# Reshaping a nanobody against a bacterial DUF4258 protein

The target is a bacterial DUF4258 domain-containing protein: MIIIKSKNNIPIRLTKERWCHIISRHPELIDQKERILETIAEPEIIQEGDFGELIAIKFYKETPLTSKYLVVIYKEIESFDGFVITAYYTNKPSERRKIIWKQ

The starting binder is a nanobody (VHH): ELQLVESGGGLVQAGGSLTVSCAASGFTLDTLATGWSRQAPGKERELVAYIYFLGYTGYEDTVKGRFTISRDNAKNTLYLQMNSLKPEDTAMYYCARIDDDNYGYTYWGQGTQVTVSG

Computed backbone of the complex, before any changes:
């Protein structure tokens, strides 16, 4: 299990179960774990999810796909805990969601 | 194929209680985040409660302390127990889940009507 501090300085857990879920859904992320952590810690944009999740987004020039934006979705529980929900690459981050932080 | 079927709505007096249910098929509730939204006539749909795969729950401020979300993984069914109901809780109640491909609403049923009188 890996922990990384979010922009709100909250510890976000990437559990073994969540990592297995992510690579099962998105096998191209098998070697991208460090980028997932980097995107949580130093995103370019954070959007708000439908259930109050945080959606961290960061551009990467070279990826295993043609898609260049890494999207990491995580949840903060109170001020002391959080966990990763999922991650994927896209070329088209959402345009409808509220931006709650931008670099 | 994914299906979400809501049931258990009805007419109840203010101060009363009601439980609505959502039977899910085509996926398992404990692998994704799921929740309840509601839509009153002439208003936008709003999220009222949610539960994550780890069991953490959250509630919209006006229902907190009155509503309880839960799930039965053996029956693959989501529940919303509503206590101390108020006329402003009158709405169509929908269950939904998060899609972890292109994150957003994915699939939800026809809803179940809850009407609170008095």
């Amino acid at each position: 299990m890996i922990i990384i501090k979010s922009k709100n300085n909250i510890p976000i857990r990437l559990t073994k179960e969540r990592w297995c879920h992510i690579i099962s859904r998105h096998p191209e992320l098998i070697d991208q774990k460090e980028r997932i952590l980097e995107t949580i810690a130093e995103p370019e944009i954070i959007q708000e999810g439908d259930f109050g999740e945080l959606i961290a987004i960061k551009f990467y020039k070279e990826t295993p796909l043609t898609s260049k934006y890494l999207v990491v979705i995580y949840k903060e529980i109170e001020s002391f805990d959080g966990f990763v929900i999922t991650a994927y690459y896209t070329n088209k981050p959402s345009e409808r969601r509220k931006i709650i932080w931008k670099q | 194929e994914l299906q979400l079927v809501e049931s258990g709505g009805g007419l109840v007096q203010a101060g009363g209680s009601l439980t609505v249910s959502c039977a899910a098929s085509g996926f398992t509730l404990d692998t994704l985040a799921t929740g309840w939204s509601r839509q009153a006539p002439g208003k936008e749909r709003e999220l009222v409660a949610y539960i994550y795969f780890l069991g953490y729950t959250g509630y919209e401020d006006t229902v907190k302390g009155r509503f309880t979300i839960s799930r039965d993984n053996a029956k693959n069914t989501l529940y919303l127990q509503m206590n101390s109901l108020k006329p402003e809780d009158t709405a169509m109640y929908y269950c939904a889940r998060i899609d972890d491909d292109n994150y957003g609403y994915t699939y939800w049923g026809q809803g179940t009507q809850v009407t609170v009188s008095g």

Residues are numbered sequentially along each chain, without an antibody numbering scheme. The site includes hydrophobic residues on the target's strands (I73, I77, F83, I85), along with K75, T86 and Y88. Its helices contribute R18, H21 and R25, and its loops add H26, D50, F51, E53, R96 and R97. The nanobody initially engages this surface mainly through its CDR2 and CDR3 loops.

All structures and binding outcomes here are predictions, with no experimental measurements behind them. Each design is made from the best design so far and compared with it.

## 1. Y56L + D101Q

In CDR2, Y56 rests against target I77 and F83 and hydrogen-bonds to D81. In CDR3, D101 forms a salt bridge with target R25.

The pair is predicted to weaken binding greatly and is dropped. The model cannot place this nanobody reliably, so its contacts are unknown. Losing either the tyrosine side chain or the negative charge could be responsible.

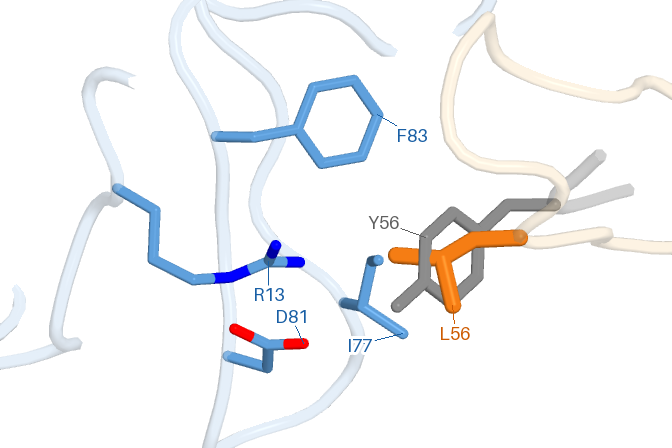
Y56L beside target I77, D81 and F83, with the old side chain gray, the new one orange and target residues blue. Here and below, any dashes link polar atoms that lie close in one sampled model; a bond that most other predictions lack is treated as absent in the text.

## 2. T34W + Y56S

T34 in CDR1 only grazes target F51, while binder Y56 contacts target I77, D81 and F83.

The calculation disfavors this design, and the starting sequence stays. Again, no dependable bound structure emerges. Tryptophan may be too bulky at 34, or serine too small to replace the ring at 56.

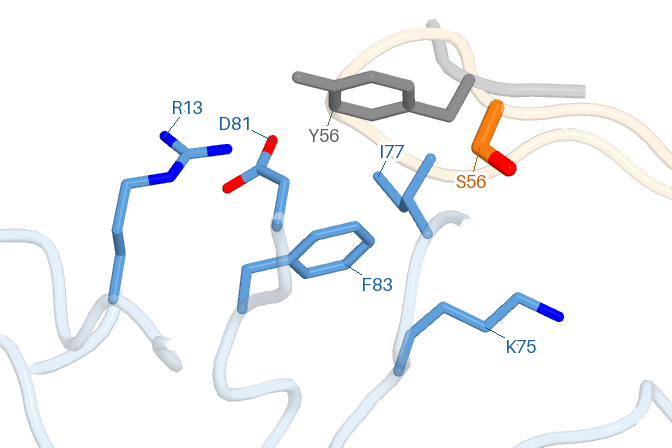
Y56S with target K75, I77, D81 and F83.

## 3. L54N + Y103M

L54 in CDR2 lies against target F83. Y103 in CDR3 contacts target G49, E53, I55, I73 and R97, with a hydrogen bond to E53 and backbone hydrogen bonds to Y88 and R97.

The modelled interaction gets much stronger, and both edits are carried forward. N54 still meets target F83. M103 sits against target E53, I73 and I85 and keeps the backbone bond to R97. Flexible methionine may fit more easily than a rigid ring, although N54 could also account for the gain.

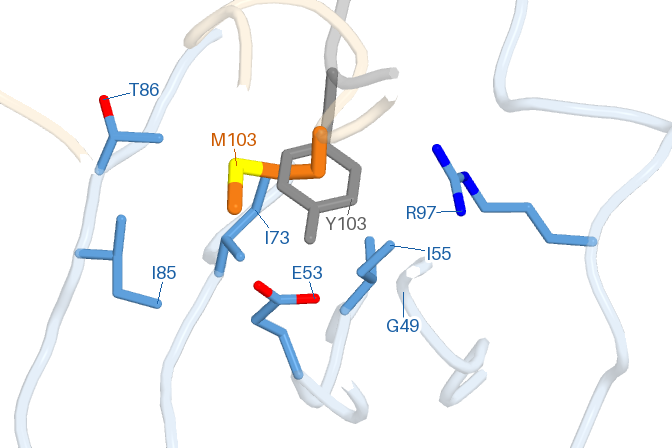
Y103M among target E53, I73, I85 and R97.

## 4. F53S

The ring of F53, in CDR2, nestles against target R18, F83 and I85.

Serine makes a far poorer predicted binder, with no trustworthy placement on the target, so F53 stays. This single edit suggests that the hydrophobic patch needs a large side chain to cover it.

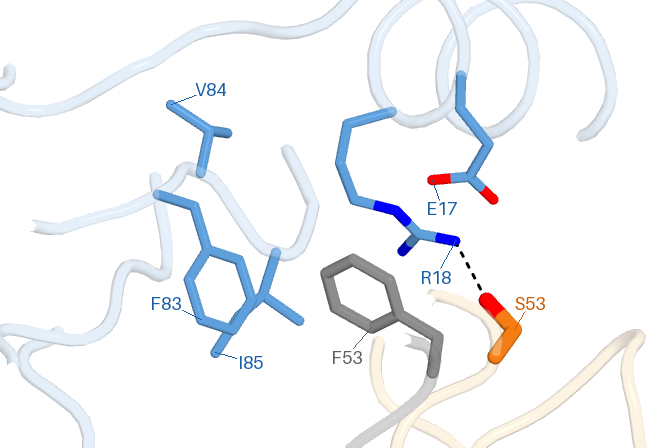
F53S facing target R18, F83 and I85.

## 5. M103N

Binder M103 touches target E53, I73 and I85 and makes a backbone hydrogen bond to R97.

Asparagine is favored by the calculation and is kept. Yet N103 only brushes target Y88, so its own contacts do not explain the gain. A smaller, polar residue may let CDR3 settle differently against the target.

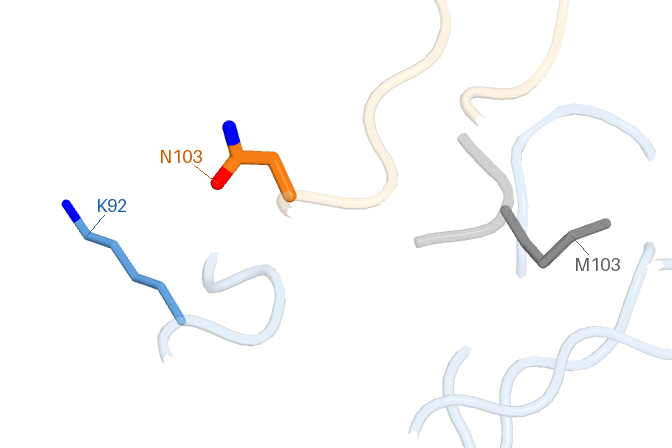
M103N near target K92, with the old binder overlaid on the new pose.

## 6. L32T + I98E

L32 in CDR1 leans on target T86, and I98 in CDR3 on target F51.

By the model, this design is far less likely to bind, and neither edit is retained. T32 has no stable contact. E98 still touches target F51 and gains a salt bridge to R97, but sits close to the acidic D50 and E53. Binder T31 also loses its bond to target R18, and binder D100 its links to target R25 and T86. Charge repulsion plausibly outweighs the new salt bridge, though losing the leucine may matter too.

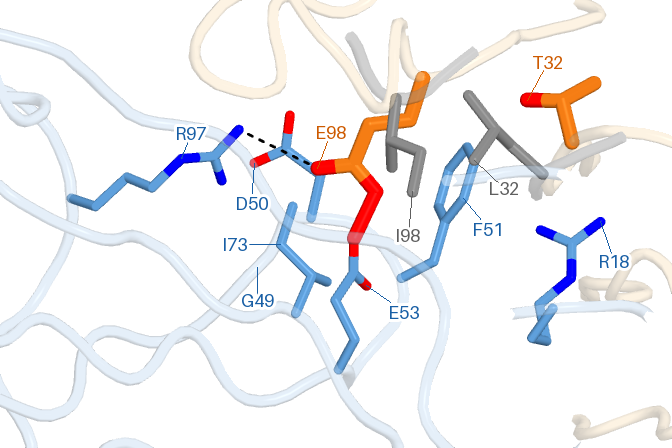
I98E and L32T with target R18, D50, F51, E53 and R97.

## 7. T34S

Binder T34 has just a glancing contact with target F51.

The edit is predicted to strengthen binding and joins the best design so far. S34 is equally peripheral, but contacts appear elsewhere: binder L32 meets target I85, binder Y50 packs against target K75, and binder Y52 hydrogen-bonds to the backbone of target E53. Removing a methyl group may allow these neighbors to seat more closely.

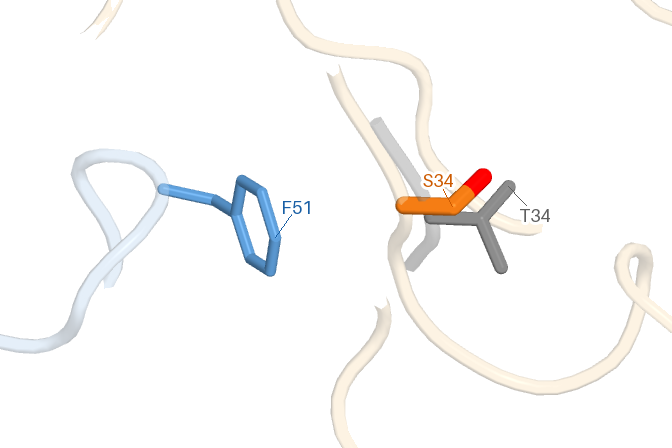
T34S next to target F51.

## 8. S34A + Y52L

Binder S34 lies at the edge of target F51. Y52 in CDR2 hydrogen-bonds to the target backbone at F51 and E53 and presses against E53, K75, F83 and I85.

The modelled interaction gets weaker, so both edits are discarded. A34 still skims target F51, while L52 keeps only the target K75 and F83 contacts. A new contact between binder W108 and target D50 does not compensate. The missing tyrosine bonds and packing are the likelier cause, but the edits are not tested separately.

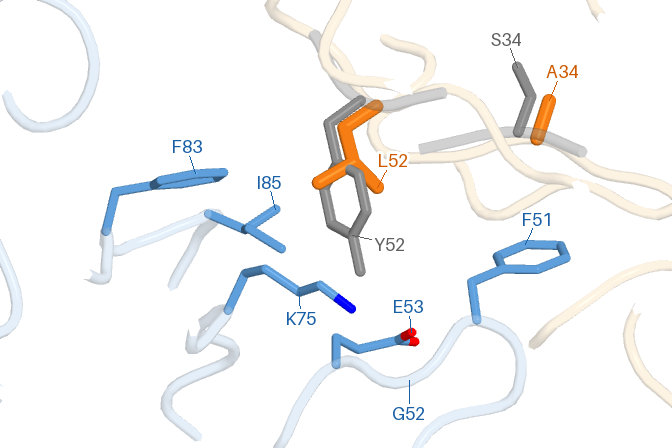
Y52L and S34A with target F51, E53, K75, F83 and I85.

## 9. A33M

The short side chain of A33, in CDR1, scarcely reaches target F51.

Methionine gives a better predicted binder and is carried forward. M33 lies against target F51, E53 and I85, probably filling space that alanine leaves empty. Binder Y52 shifts its packing from target E53 to F51, and binder T106 gains a hydrogen bond to target R96, although binder Y50 loses its packing against target K75.

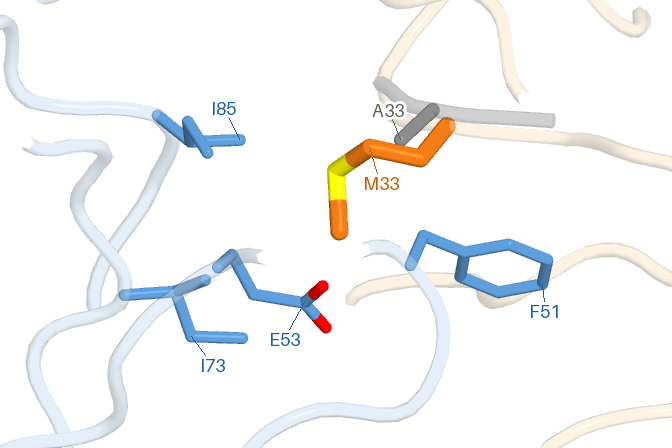
A33M with target F51, E53, I73 and I85.

## 10. N102S

N102 in CDR3 makes no consistent contact with the target.

Predicted binding is essentially unchanged, and N102 stays. S102 makes only a faint contact with target Y88, so exchanging these small polar residues seems to matter little at the rim of the interface.

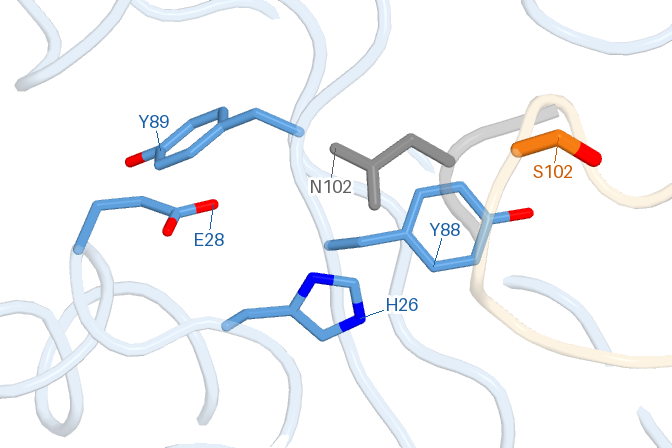
N102S near target H26, Y88 and Y89.

## 11. A96K + T106Q

Both CDR3 residues touch target F51, and T106 also hydrogen-bonds to target D50, R96 and R97.

The pair is disfavored by the calculation and is set aside. K96 still contacts target F51, but Q106 retains only the bond to target D50, and binder Y50 loses its bond to target K75. Glutamine may be too long for threonine's compact network, or lysine may crowd the interface.

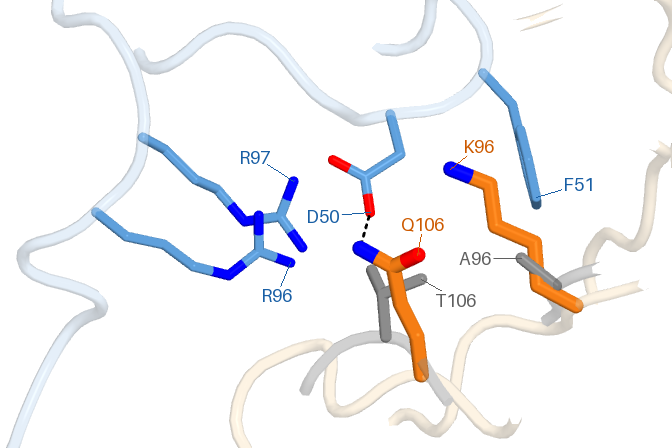
T106Q and A96K with target D50, F51, R96 and R97.

## 12. Y56F

In the best design so far, binder Y56 rests on target K75 and I77, without its earlier bond to D81.

The modelled interaction stays about as strong, and tyrosine is retained. F56 makes the same contacts, suggesting that the hydroxyl contributes little in this setting.

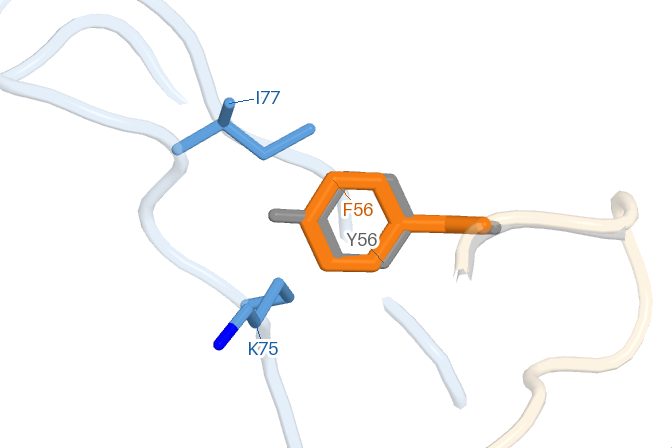
Y56F alongside target K75 and I77.

## 13. T31I + A96G

T31 in CDR1 makes a backbone hydrogen bond to target R18, and A96 in CDR3 touches target F51.

The calculation shows no clear preference, so neither edit is adopted. I31 preserves the backbone bond, which evidently does not require threonine. G96 and binder I98 both loosen their contact with target F51, while binder W108 meets it and binder L32 reaches target H21. These gains and losses may cancel.

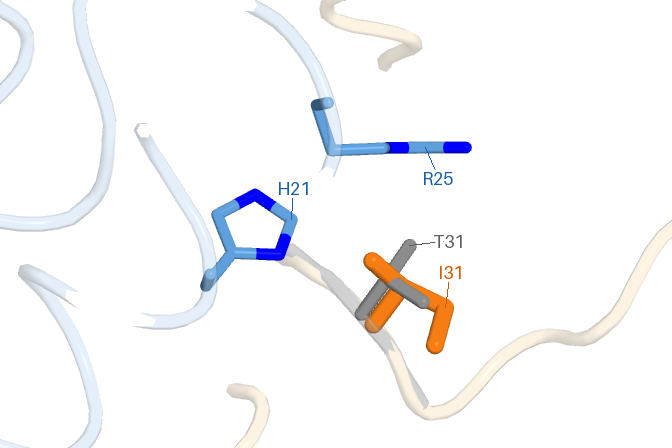
T31I near target H21 and R25.

## 14. Y50V

Y50 in CDR2 sits against target F51 and hydrogen-bonds to target K75.

Valine is predicted to weaken binding, and Y50 stays. V50 still touches target F51 but has no hydroxyl for K75. Binder Y52 loses its packing on target F51 and its bond to the E53 backbone, and binder Y56 parts from target K75. The tyrosine therefore seems to help position its CDR2 neighbors.

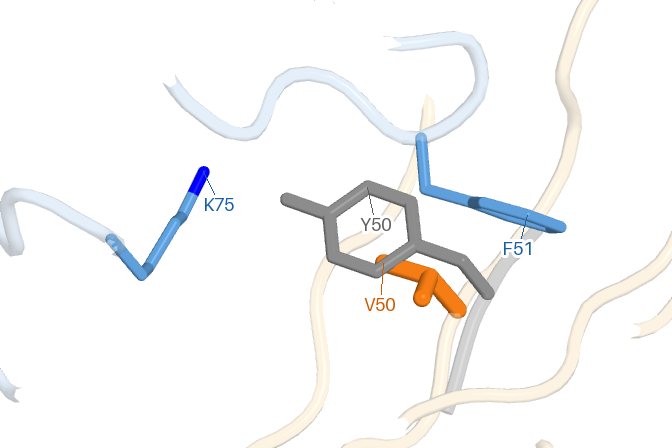
Y50V with target F51 and K75.

## 15. F53Y

Binder F53 covers target R18, F83 and I85.

By the model, the tyrosine variant is about as likely to bind, and F53 is kept. Y53 covers the same residues. Together with the serine result, this suggests that the position needs a ring's bulk and tolerates an added hydroxyl.

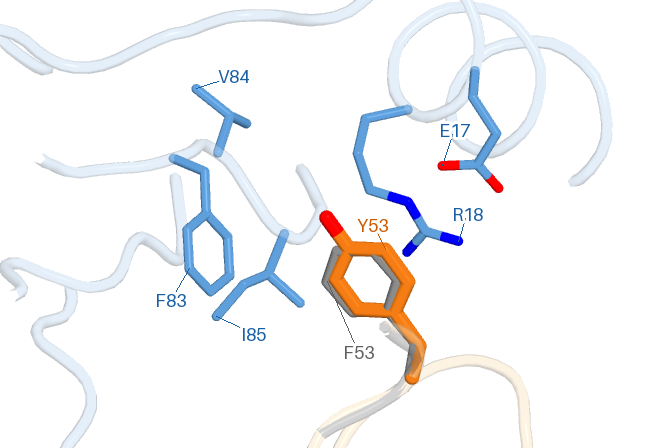
F53Y facing target R18, F83 and I85.

## 16. T31H + L32D

In CDR1, T31 has its backbone bond to target R18, and L32 contacts target T86.

This is a much poorer predicted binder, and both edits are dropped. H31 loses the bond and only grazes target R18, H21 and R25. D32 hardly reaches target R25, and binder D100 no longer packs against target Y88. Nearby arginines do not guarantee a salt bridge: the aspartate may give up packing for nothing, though the histidine could share the blame.

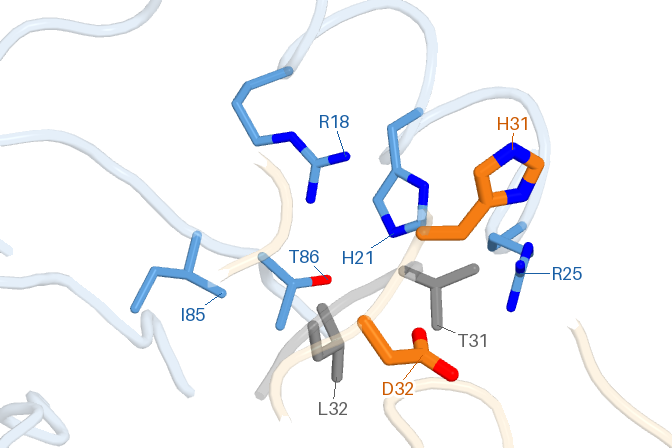
T31H and L32D with target R18, H21, R25 and T86.

## 17. N103M

Binder N103 lightly touches target Y88. This edit restores methionine, now in the presence of binder M33 and S34.

The modelled interaction gets weaker, so N103 remains. M103 makes a backbone hydrogen bond to target Y88 and packs against T90, away from its partners in design 3. These added contacts do not explain the loss, but the preference for asparagine agrees with design 5.

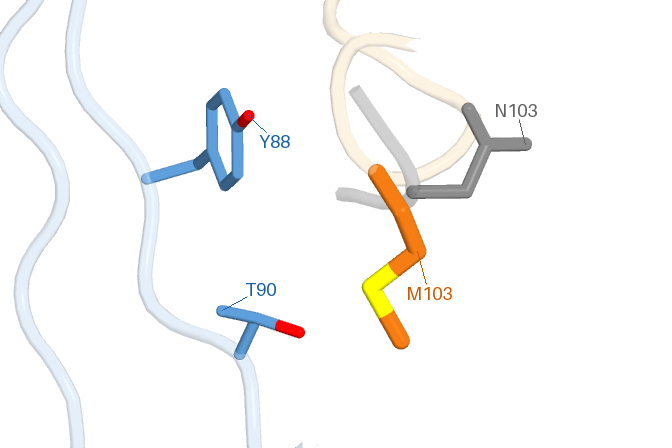
N103M beside target Y88 and T90.

## What the predictions favor

Design 9 is the best overall. It carries A33M + T34S + L54N + Y103N and is a far better predicted binder than the start, with a confidently modelled interface.

Its sequence is: ELQLVESGGGLVQAGGSLTVSCAASGFTLDTLMSGWSRQAPGKERELVAYIYFNGYTGYEDTVKGRFTISRDNAKNTLYLQMNSLKPEDTAMYYCARIDDDNNGYTYWGQGTQVTVSG

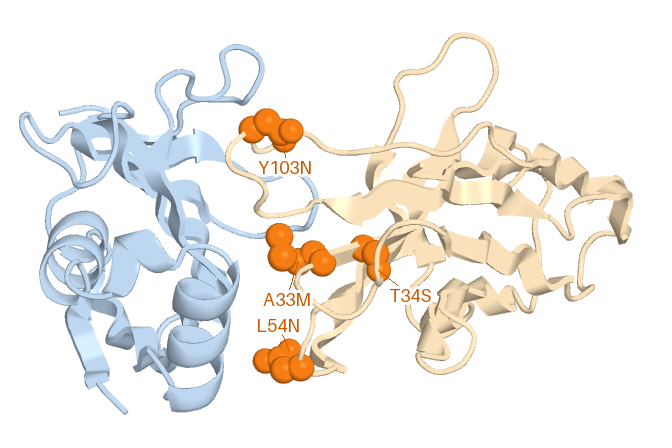
The final complex, with the target pale blue, the binder pale orange and side chains that differ from the start as orange spheres.

The predictions favor broad hydrophobic coverage of target F51, F83 and I85. Binder CDR2 supplies much of it through an aromatic ring at 53 and tyrosines at 50 and 52, which also form hydrogen bonds. At 56, tyrosine and phenylalanine serve about equally. In CDR1, the favored pattern is leucine at 32, a long nonpolar side chain at 33 and a small serine at 34.

Around this core, the favored CDR3 is polar. Binder D99 and D100 pair with target R25, and binder T106 bonds to target D50, R96 and R97. At binder position 103, asparagine is preferred to methionine despite touching less of the target.

The calculations argue against shrinking the aromatic residues at binder 50 and 53. Paired edits also suggest, less firmly, avoiding loss of the rings at 52 and 56, polar replacements at 32, added bulk at 34, 96 or 106, and a negative charge at 98, next to target D50 and E53.